# Design review: a nanobody against Pseudacidovorax lipid A deacylase

The target was lipid A deacylase from Pseudacidovorax.

Target sequence: MDNRSRQGAGRHLKRRIAPLAFAAAAVLASAHAAAQEQVDEGRRFYVEGGSSVLHTQSTDSLTAGVMLPSQLFPSVPRQAGPLTLYWDLWASHWQAPRPDGSSAGYSQIGATAMWRHLLGEPGTPWFVELGLGGTVMDRLYETPRDRFSTAFQFTEVLGVGYRFGERQAYELSLRLQHFSNAGIKEPNPGANFVKLRFSMAW

Starting nanobody, numbered sequentially along the chain: EVQLVESGGGLVQAGGSLRLFCAASGFTFSFFSMAWLRQAPGKRREWVALIFPLGLTVYADSVKDRFTISRDNAKNTVSLQMNSLKPEDTAIYFCARPEPGDSALWGQGTQVTVSS

Computed backbone of the complex, before any changes:
């Protein structure tokens, strides 16, 4: 049985930026501690850019992030059948038109649990991956066509990518990413992006 | 079979406290955000609190500073500590898991009644 509900106003997320900044710092400090152990495999950093597609108001995004081995949280499994788990911690900028015709920027941070499956025979560089995560924006996204009712947004990612370079140090991937508040509060138009990511082993 | 089972509801006097629990099963709990929502008689269901997998919390204004959401990933539970309860907090409280595709899964709910 699928139930949906309305929620409180997202305006309170803006007024409570200090708690979000603290929580974000705590998450980054935890990722830093894991990186302090110098885990040589699976640690990557990336940049990615993309644009909205499907029913979404014209919006461009630029994202930077780190990809970390799943041991960041010991109670989270590192392996799910044929899939390898990693954490993706990131910050993004969105640029979109406002209802009055001017342009506005939005800052977003997020954390995404990603599962990766390597395609094909041993030695093939191809992979697919999928992910689920949560995000918070610094203010409510509002454009002529759409507005979000919450500063928090959940996200889902599907990607296909290619590894290259010595020890597969580089990756390039094409990604579809969806954002919504899962119907917890209306309006919930969602947003969809096609993104290109370049990552490097660190 | 994904299941969310709420418990801990009951009758409490205004000013009192109550702790709700939600037991989750059938999915990898630690990967999902969890939320509490409530529905008072004759009103639309409203969001109360949200907790992300990594522990960040967000609250509706009406419960800020009185309610605390927390999770225990080892036990697959999410809880809601409700302090300084008011008669207007009377509602059925639902545990929910936001889902891909703009929806949420939720349980059957637990009744909280706050008397004057």
């Amino acid at each position: 049985m699928d139930n949906r509900s309305r929620q409180g106003a997202g305006r309170h997320l803006k007024r409570r930026i200090a708690p979000l900044a603290f929580a974000a710092a705590a998450v980054l400090a935890s990722a830093h501690a894991a990186a302090q152990e110098q885990v040589d495999e699976g640690r990557r950093f990336y940049v990615e850019g993309g644009s909205s597609v499907l029913h979404t108001q014209s919006t461009d995004s630029l994202t930077a992030g780190v990809m970390l081995p799943s041991q960041l949280f010991p109670s989270v499994p590192r392996q799910a059948g044929p899939l390898t788990l990693y954490w993706d911690l990131w910050a993004s900028h969105w640029q979109a038109p406002r209802p009055d015709g001017s342009s506005a920027g939005y800052s977003q941070i997020g954390a995404t649990a990603m599962w990766r499956h390597l395609l094909g025979e041993p030695g093939t560089p191809w992979f697919v991956e999928l992910g689920l995560g949560g995000t918070v924006m610094d203010r409510l996204y509002e454009t002529p066509r759409d507005r979000f009712s919450t500063a928090f947004q959940f996200t889902e990612v599907l990607g296909v990518g290619y590894r290259f370079g010595e020890r597969q140090a580089y990756e390039l991937s094409l990604r579809l990413q969806h954002f919504s508040n899962a119907g917890i509060k209306e309006p919930n138009p969602g947003a969809n992006f096609v993104k290109l990511r370049f990552s490097m082993a660190w | 079979e994904v299941q969310l089972v709420e418990s801990g509801g009951g009758l409490v006097q205004a000013g009192g406290s109550l702790r709700l629990f939600c037991a989750a099963s059938g999915f990898t709990f630690s990967f999902f955000s969890m939320a509490w929502l409530r529905q008072a008689p004759g009103k639309r269901r409203e969001w109360v609190a949200l907790i992300f997998p990594l522990g960040l919390t967000v609250y509706a204004d009406s419960v800020k500073d009185r309610f605390t959401i927390s999770r225990d990933n080892a036990k697959n539970t999410v809880s809601l500590q409700m302090n300084s309860l008011k008669p207007e907090d009377t509602a059925i409280y639902f545990c929910a898991r936001p889902e891909p595709g703009d929806s949420a899964l939720w349980g059957q709910g637990t009744q909280v009644t706050v008397s004057s």

All structures and binding outcomes described here were predicted computationally, and none was measured.

## 1. Pro100Lys

In the binder's CDR3, Pro100 lay against the target's Glu156 and was mutated to lysine. The variant scored below the starting design, which remained the parent sequence. No reliable binding pose emerged. Lysine might have paired with the glutamate, but the loop may have depended more on proline's compact, rigid ring.

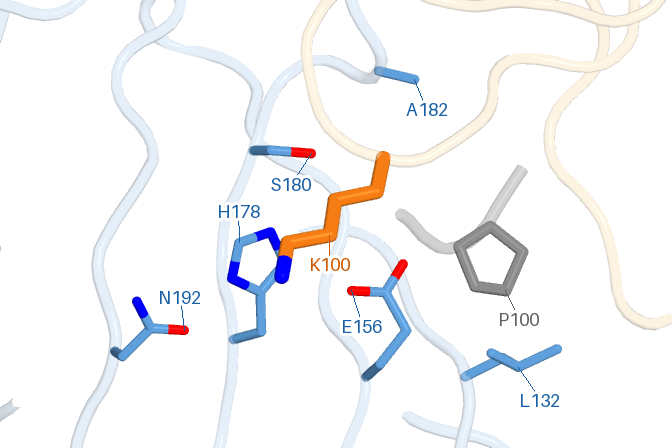
Pro100Lys overlaid on the parent pose near target Leu132 and Glu156, with the old side chain gray, the new one orange and target residues blue. Throughout, dashed lines are the polar contacts of just the one model drawn; some don't hold up in repeat predictions, and the text doesn't count them.

## 2. Asp102Asn

Asp102 in CDR3, hydrogen-bonded to the target's Ser180, became asparagine. This scored below the parent sequence, and the binder could not be placed with confidence. Asparagine keeps aspartate's size but loses its charge and one acceptor oxygen, suggesting that the carboxylate itself mattered.

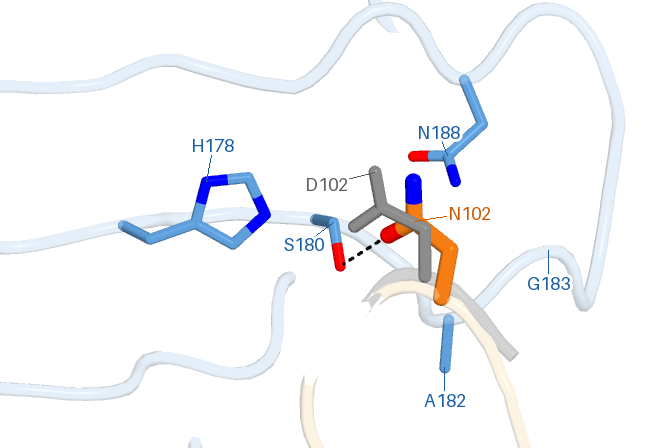
Asp102Asn with target His178, Ser180 and Asn188.

## 3. Phe52Asn, Pro100Ala and Ala104Leu

Phe52 in CDR2 covered target Gly134, Thr135, Val136 and Phe154, while Pro100 met Glu156 and Ala104 grazed Ala182. Mutating them to asparagine, alanine and leucine gave a variant that scored below the parent sequence. Its pose was uncertain. Removing an aromatic ring from a nonpolar patch was a plausible cost, though the mutations were not separated.

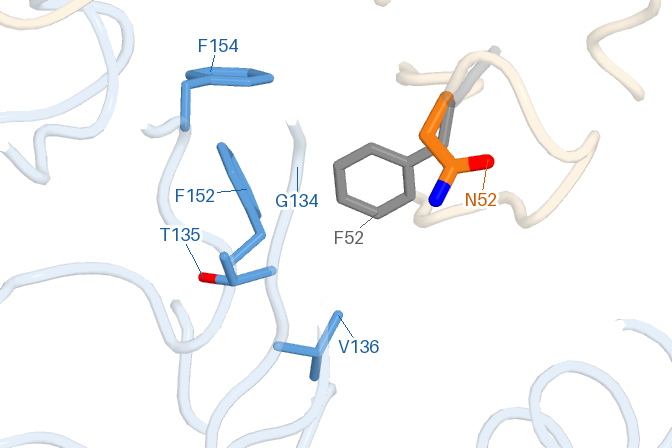
Phe52Asn overlaid on the parent pose near target Gly134, Val136 and Phe154.

## 4. Ser30His and Leu54Arg

Histidine replaced Ser30, a CDR1 residue that brushed target Ser75 and Val76, and arginine replaced Leu54, a CDR2 residue resting on Phe73 and Trp87. The pair scored below the parent sequence and gave no dependable complex. A long, charged side chain may have fitted poorly at 54, although the histidine could also have contributed.

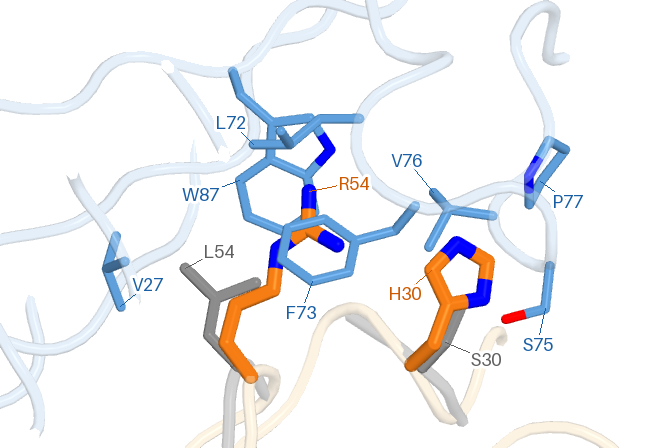
Leu54Arg and Ser30His overlaid on the parent pose near target Phe73, Val76 and Trp87.

## 5. Leu56Ser

Leu56 in CDR2, which touched the target's Leu20, was changed to serine. The result scored below the parent sequence. With no trustworthy pose to inspect, the loss of nonpolar contact was only a tentative explanation.

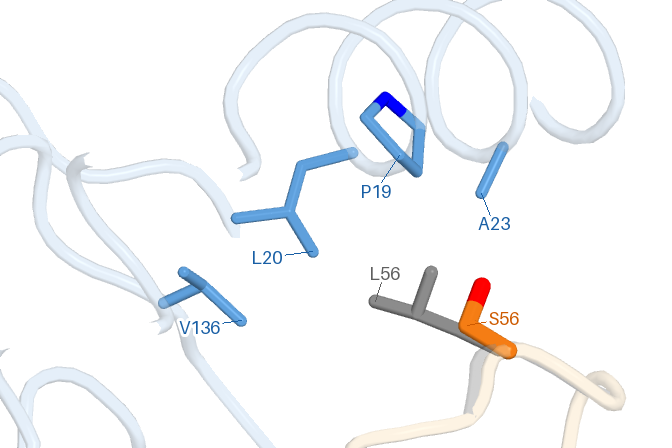
Leu56Ser overlaid on the parent pose near target Leu20 and Val136.

## 6. Leu50Tyr, Pro98Ala and Asp102Leu

Leu50 in CDR2 contacted target Phe152 and Phe154, Pro98 in CDR3 also met Phe154, and Asp102 bonded to Ser180. With tyrosine, alanine and leucine in their places, the variant scored below the parent sequence. Its placement was unresolved. Leucine's side chain cannot form hydrogen bonds, but altered packing around Phe154 could equally have been responsible.

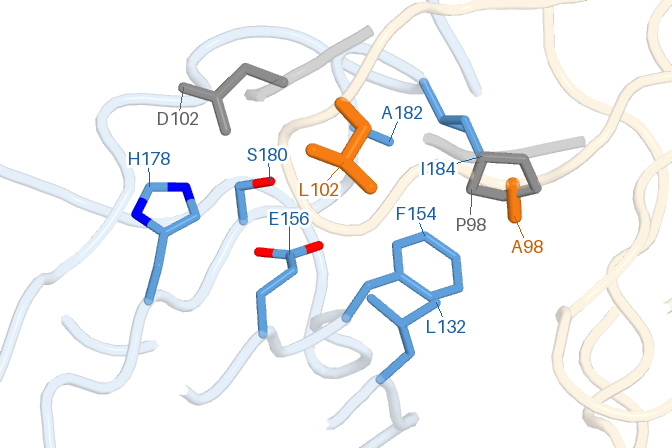
Asp102Leu and Pro98Ala overlaid on the parent pose near target Phe154 and Ser180.

## 7. Pro53Ala

Pro53 in CDR2 had no consistent contact with the target and was mutated to alanine. This variant scored far above the parent sequence and replaced it. Ala53 now sat against the target's Trp87. Removing proline's backbone constraint may have let the loop settle more favorably, which could have mattered more than the small new contact.

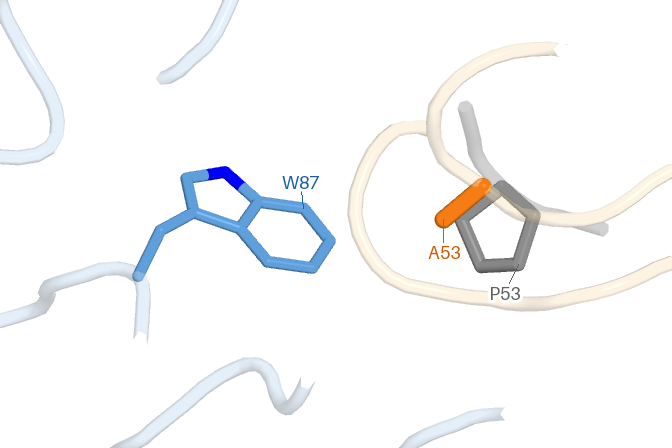
Pro53Ala beside target Trp87.

## 8. Ser103Lys

Ser103 in CDR3, in glancing contact with target Ala182, became lysine. The variant scored above the parent sequence, and Lys103 was carried forward with Ala53. Lysine made the same marginal contact, so the contacts did not explain the gain.

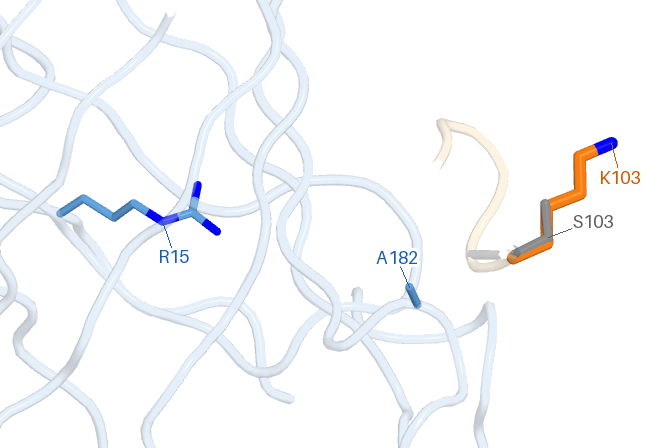
Ser103Lys with target Arg15 and Ala182.

## 9. Ser30Gly

Glycine replaced the binder's Ser30, which lightly touched target Val76 and Trp87. The mutation scored below the parent sequence and was dropped. Gly30 kept the same faint contacts, leaving no evident cause at the interface.

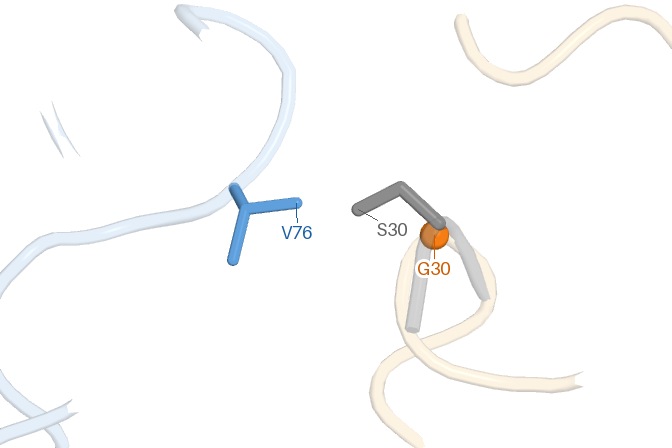
Ser30Gly beside target Val76.

## 10. Pro98Leu and Asp102Asn

In the parent sequence, Pro98 leaned on target Phe154, and Asp102 now hydrogen-bonded to both His178 and Ser180. Substituting leucine and asparagine produced a variant that scored far below it, with no credible pose. Asp102Asn had already been unfavorable alone and probably contributed, while the share due to Pro98Leu remained unknown.

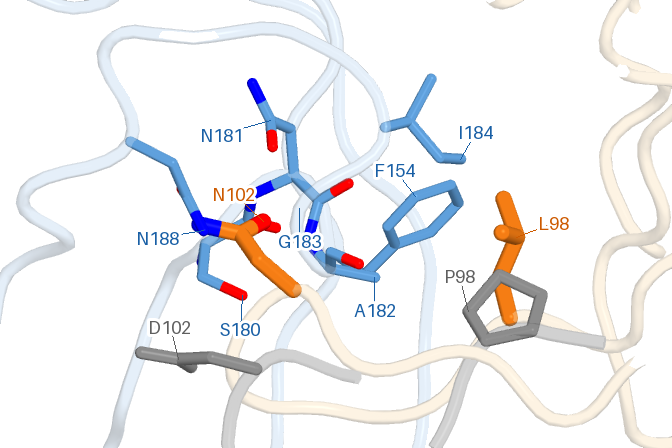
Asp102Asn and Pro98Leu overlaid on the parent pose near target Phe154, Ser180 and Ala182.

## 11. Phe31Ser

Phe31 in CDR1 nestled among target Val76, Leu85, Trp87, Ala113 and Trp115 before its mutation to serine. The variant scored far below the parent sequence and could not be positioned reliably. A small hydroxyl side chain cannot cover such a broad hydrophobic surface, so the ring was probably a major anchor.

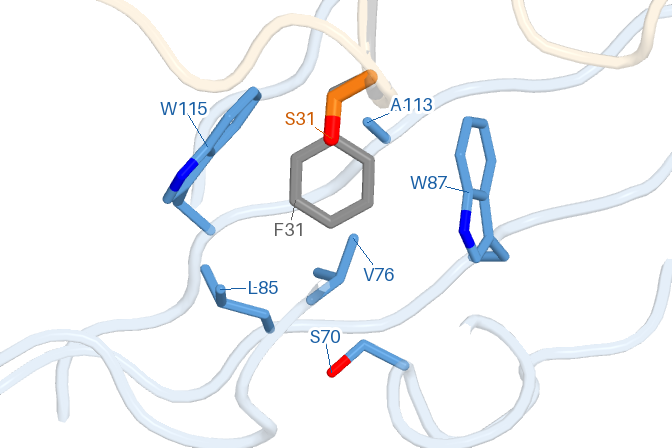
Phe31Ser overlaid on the parent pose near target Val76, Leu85, Trp87 and Trp115.

## 12. Leu50Ile and Leu54Val

Two CDR2 leucines became β-branched residues: Leu50, against target Phe152 and Phe154, and Leu54, against Phe73, Trp87 and Ala111. Together the mutations scored above the parent sequence, and both were kept.

Ile50 held the same partners, Val54 retained Trp87 and Ala111 but left Phe73, and the binder's Phe52 gained contact with target Thr135. Reshaping these side chains while keeping them nonpolar may have seated CDR2 better, though neither mutation could be credited alone.

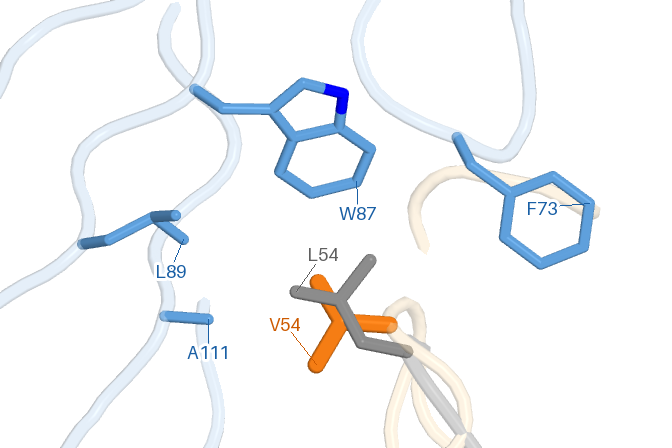
Leu54Val with target Phe73, Trp87 and Ala111.

## 13. Ser30Gly, Ile50Leu and Leu56Ala

The binder's Ile50, on target Phe152 and Phe154, reverted to leucine. Ser30, which skimmed Pro74, Val76 and Trp87, became glycine, and Leu56, now just reaching Val136, became alanine. The combination scored far below the parent sequence.

Leu50 still met both phenylalanines, Gly30 grazed only Val76, and Ala56 had no lasting contact. Elsewhere, the binder's Trp47, Phe52 and Pro100 lost contact with target Lys185, Thr135 and Leu132, respectively. These scattered losses suggested a shift across the interface that could not be assigned to one mutation.

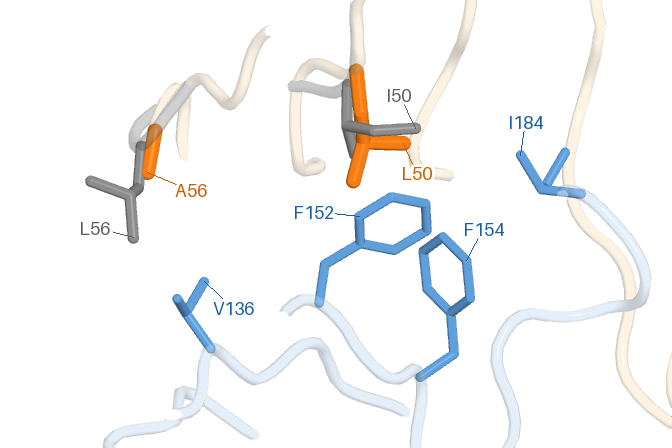
Ile50Leu and Leu56Ala with target Val136, Phe152 and Phe154.

## 14. Phe29Ser, Ser30Gly and Leu56Ala

Ser30Gly and Leu56Ala were repeated, this time with Ile50 intact and serine replacing Phe29 in CDR1. Phe29 had no persistent target contact, and Ser30 and Leu56 had only the light ones just described. This variant scored above the parent sequence, and all three mutations were carried forward.

None of the new residues engaged the target steadily. The binder's Pro98 gained target Ala182, while Phe31 lost Trp87 and Phe52 lost Thr135, changes that did not readily explain the improvement. The contrast with variant 13 could have reflected keeping Ile50, adding Ser29, or both. Since Ser30Gly had been unfavorable alone, its effect was perhaps outweighed or dependent on its neighbors.

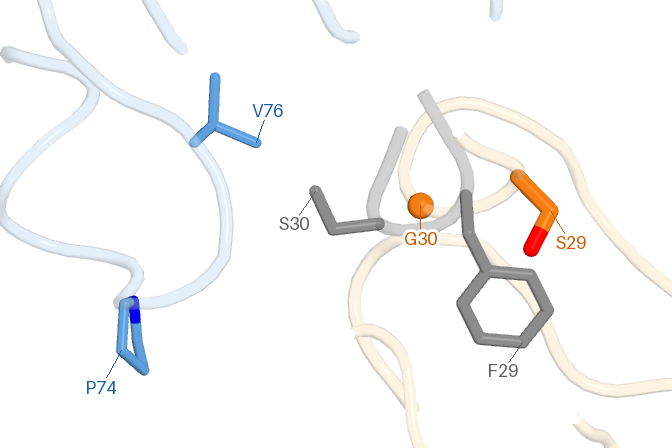
Ser30Gly and Phe29Ser with target Pro74 and Val76.

## 15. Ala53Phe

The binder's Ala53, by now only brushing target Trp87, was enlarged to phenylalanine. It scored below the parent sequence, so alanine stayed. The ring reached target Trp87, Ala111, Thr112 and Ala113, but the added contact brought no net benefit. Its bulk may have disturbed the fit of neighboring CDR2 residues.

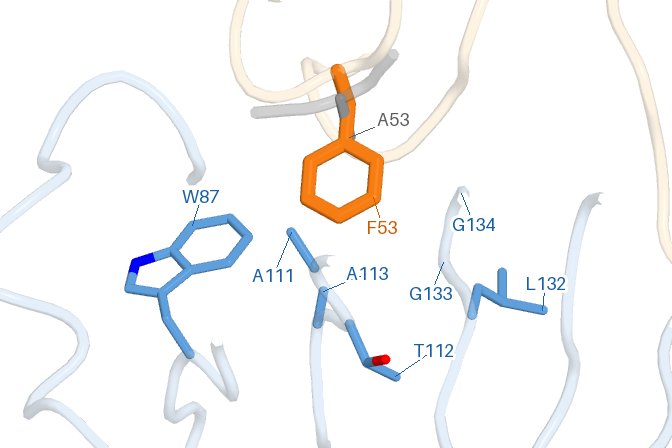
Ala53Phe with target Trp87, Ala111, Thr112 and Ala113.

## 16. Phe32His, Ala35Leu and Pro98Ser

In CDR1, Phe32 rested on target Leu132 and Ala35 just reached Ile184, while Pro98 in CDR3 met Phe154 and Ala182. The variant with histidine, leucine and serine at these positions scored below the parent sequence.

His32 kept Leu132, Leu35 pressed against Phe154 and Ile184, and the binder's Trp106 gained Ile184. However, Ser98 held only Phe154, and Pro100 lost Leu132. Placing polar groups on a nonpolar surface, or loosening CDR3, may have outweighed the new packing.

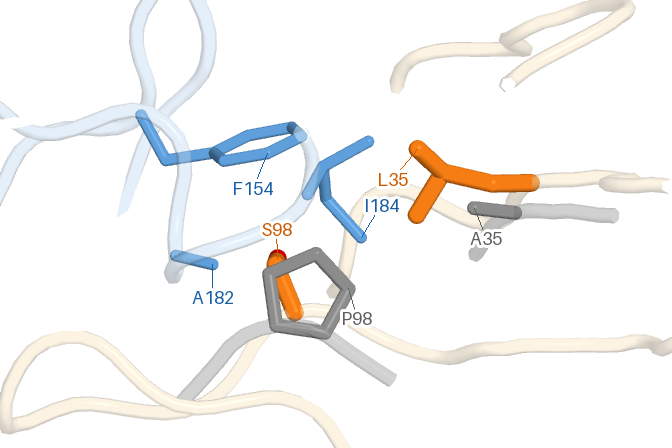
Pro98Ser and Ala35Leu with target Phe154, Ala182 and Ile184.

## 17. Ile50Leu and Phe52Trp

The binder's Ile50, against target Phe152 and Phe154, became leucine, and Phe52, over Gly134, Val136 and Phe154, became tryptophan. The pair scored far below the parent sequence and yielded no convincing pose. The indole may have been too large for this site, but Ile50Leu had also been part of the steep drop in variant 13, so tryptophan could not be blamed alone.

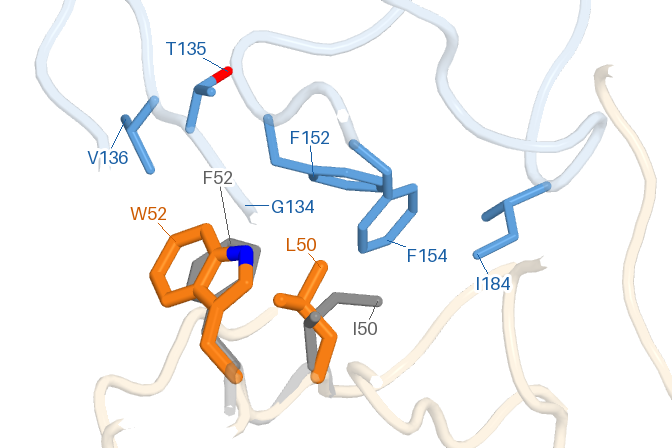
Phe52Trp and Ile50Leu overlaid on the parent pose near target Gly134, Val136, Phe152 and Phe154.

## 18. Asp102Trp

Tryptophan replaced the binder's Asp102, the hydrogen-bond partner of target His178 and Ser180. This scored far below the parent sequence, with no well-defined complex. The bulky ring probably gave up both bonds and crowded a polar site, consistent with the poor showing of every variant that replaced this aspartate.

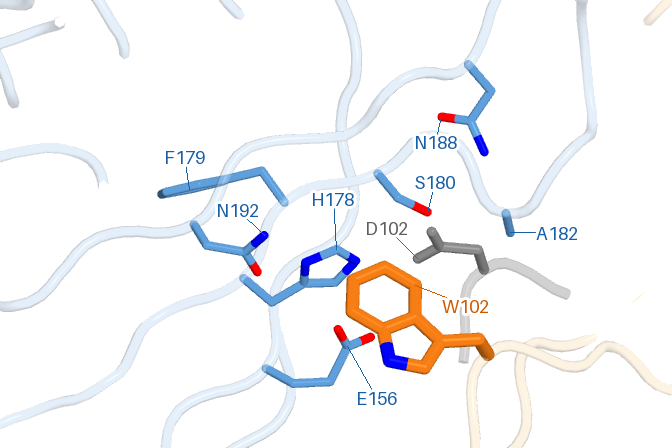
Asp102Trp overlaid on the parent pose near target Glu156, His178 and Ser180.

## Final design and target preferences

Variant 14 was the best overall and scored far above the starting design, with a confidently predicted interface. It carried Phe29Ser, Ser30Gly, Leu50Ile, Pro53Ala, Leu54Val, Leu56Ala and Ser103Lys.

Final sequence: EVQLVESGGGLVQAGGSLRLFCAASGFTSGFFSMAWLRQAPGKRREWVAIIFAVGATVYADSVKDRFTISRDNAKNTVSLQMNSLKPEDTAIYFCARPEPGDKALWGQGTQVTVSS

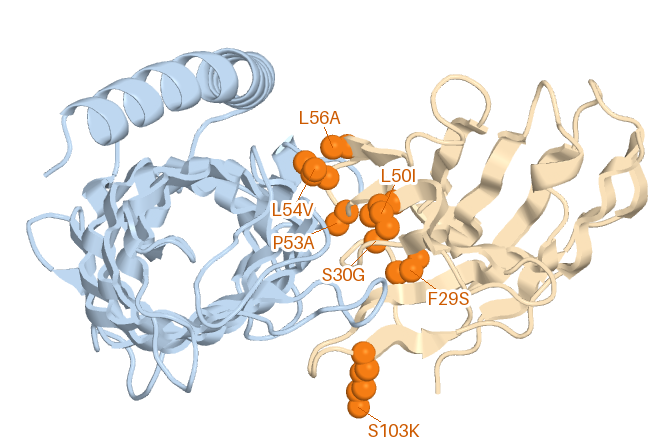
The final complex, with the target pale blue, the binder pale orange and side chains that differ from the start as orange spheres.

The predictions favored a largely hydrophobic binder surface laid across the target's strands and nearby loops. In CDR1, they favored an aromatic Phe31 against target Val76, Ala113 and Trp115, accompanied by Phe32 on Leu132 and Ser33 on Phe154. In CDR2, the preferred combination was Ile50 on target Phe152 and Phe154, Phe52 over Gly134, Val136 and Phe154, a small alanine at 53, and Val54 on Trp87 and Ala111. Framework residues Leu37 and Trp47 met target Ile184, with Trp47 also on Phe152, though neither was varied.

In CDR3, the predictions favored Pro98 against target Phe154 and Ala182, Pro100 against Leu132 and Glu156, and the carboxylate of Asp102 bonding to His178 and Ser180. Lysine was preferred to serine at 103, for no clear structural reason.

They disfavored replacing Asp102, even with asparagine, as well as serine at 31, lysine at 100, and proline or phenylalanine at 53. Variants that altered Phe52 or Pro98, or put arginine at 54, also fared poorly, but always carried other mutations. Positions 29, 30 and 56 accepted small residues in one combination, yet Ser30Gly and Leu56Ser each scored below the parent sequence alone, so the predictions gave no general support for trimming the edge of the interface.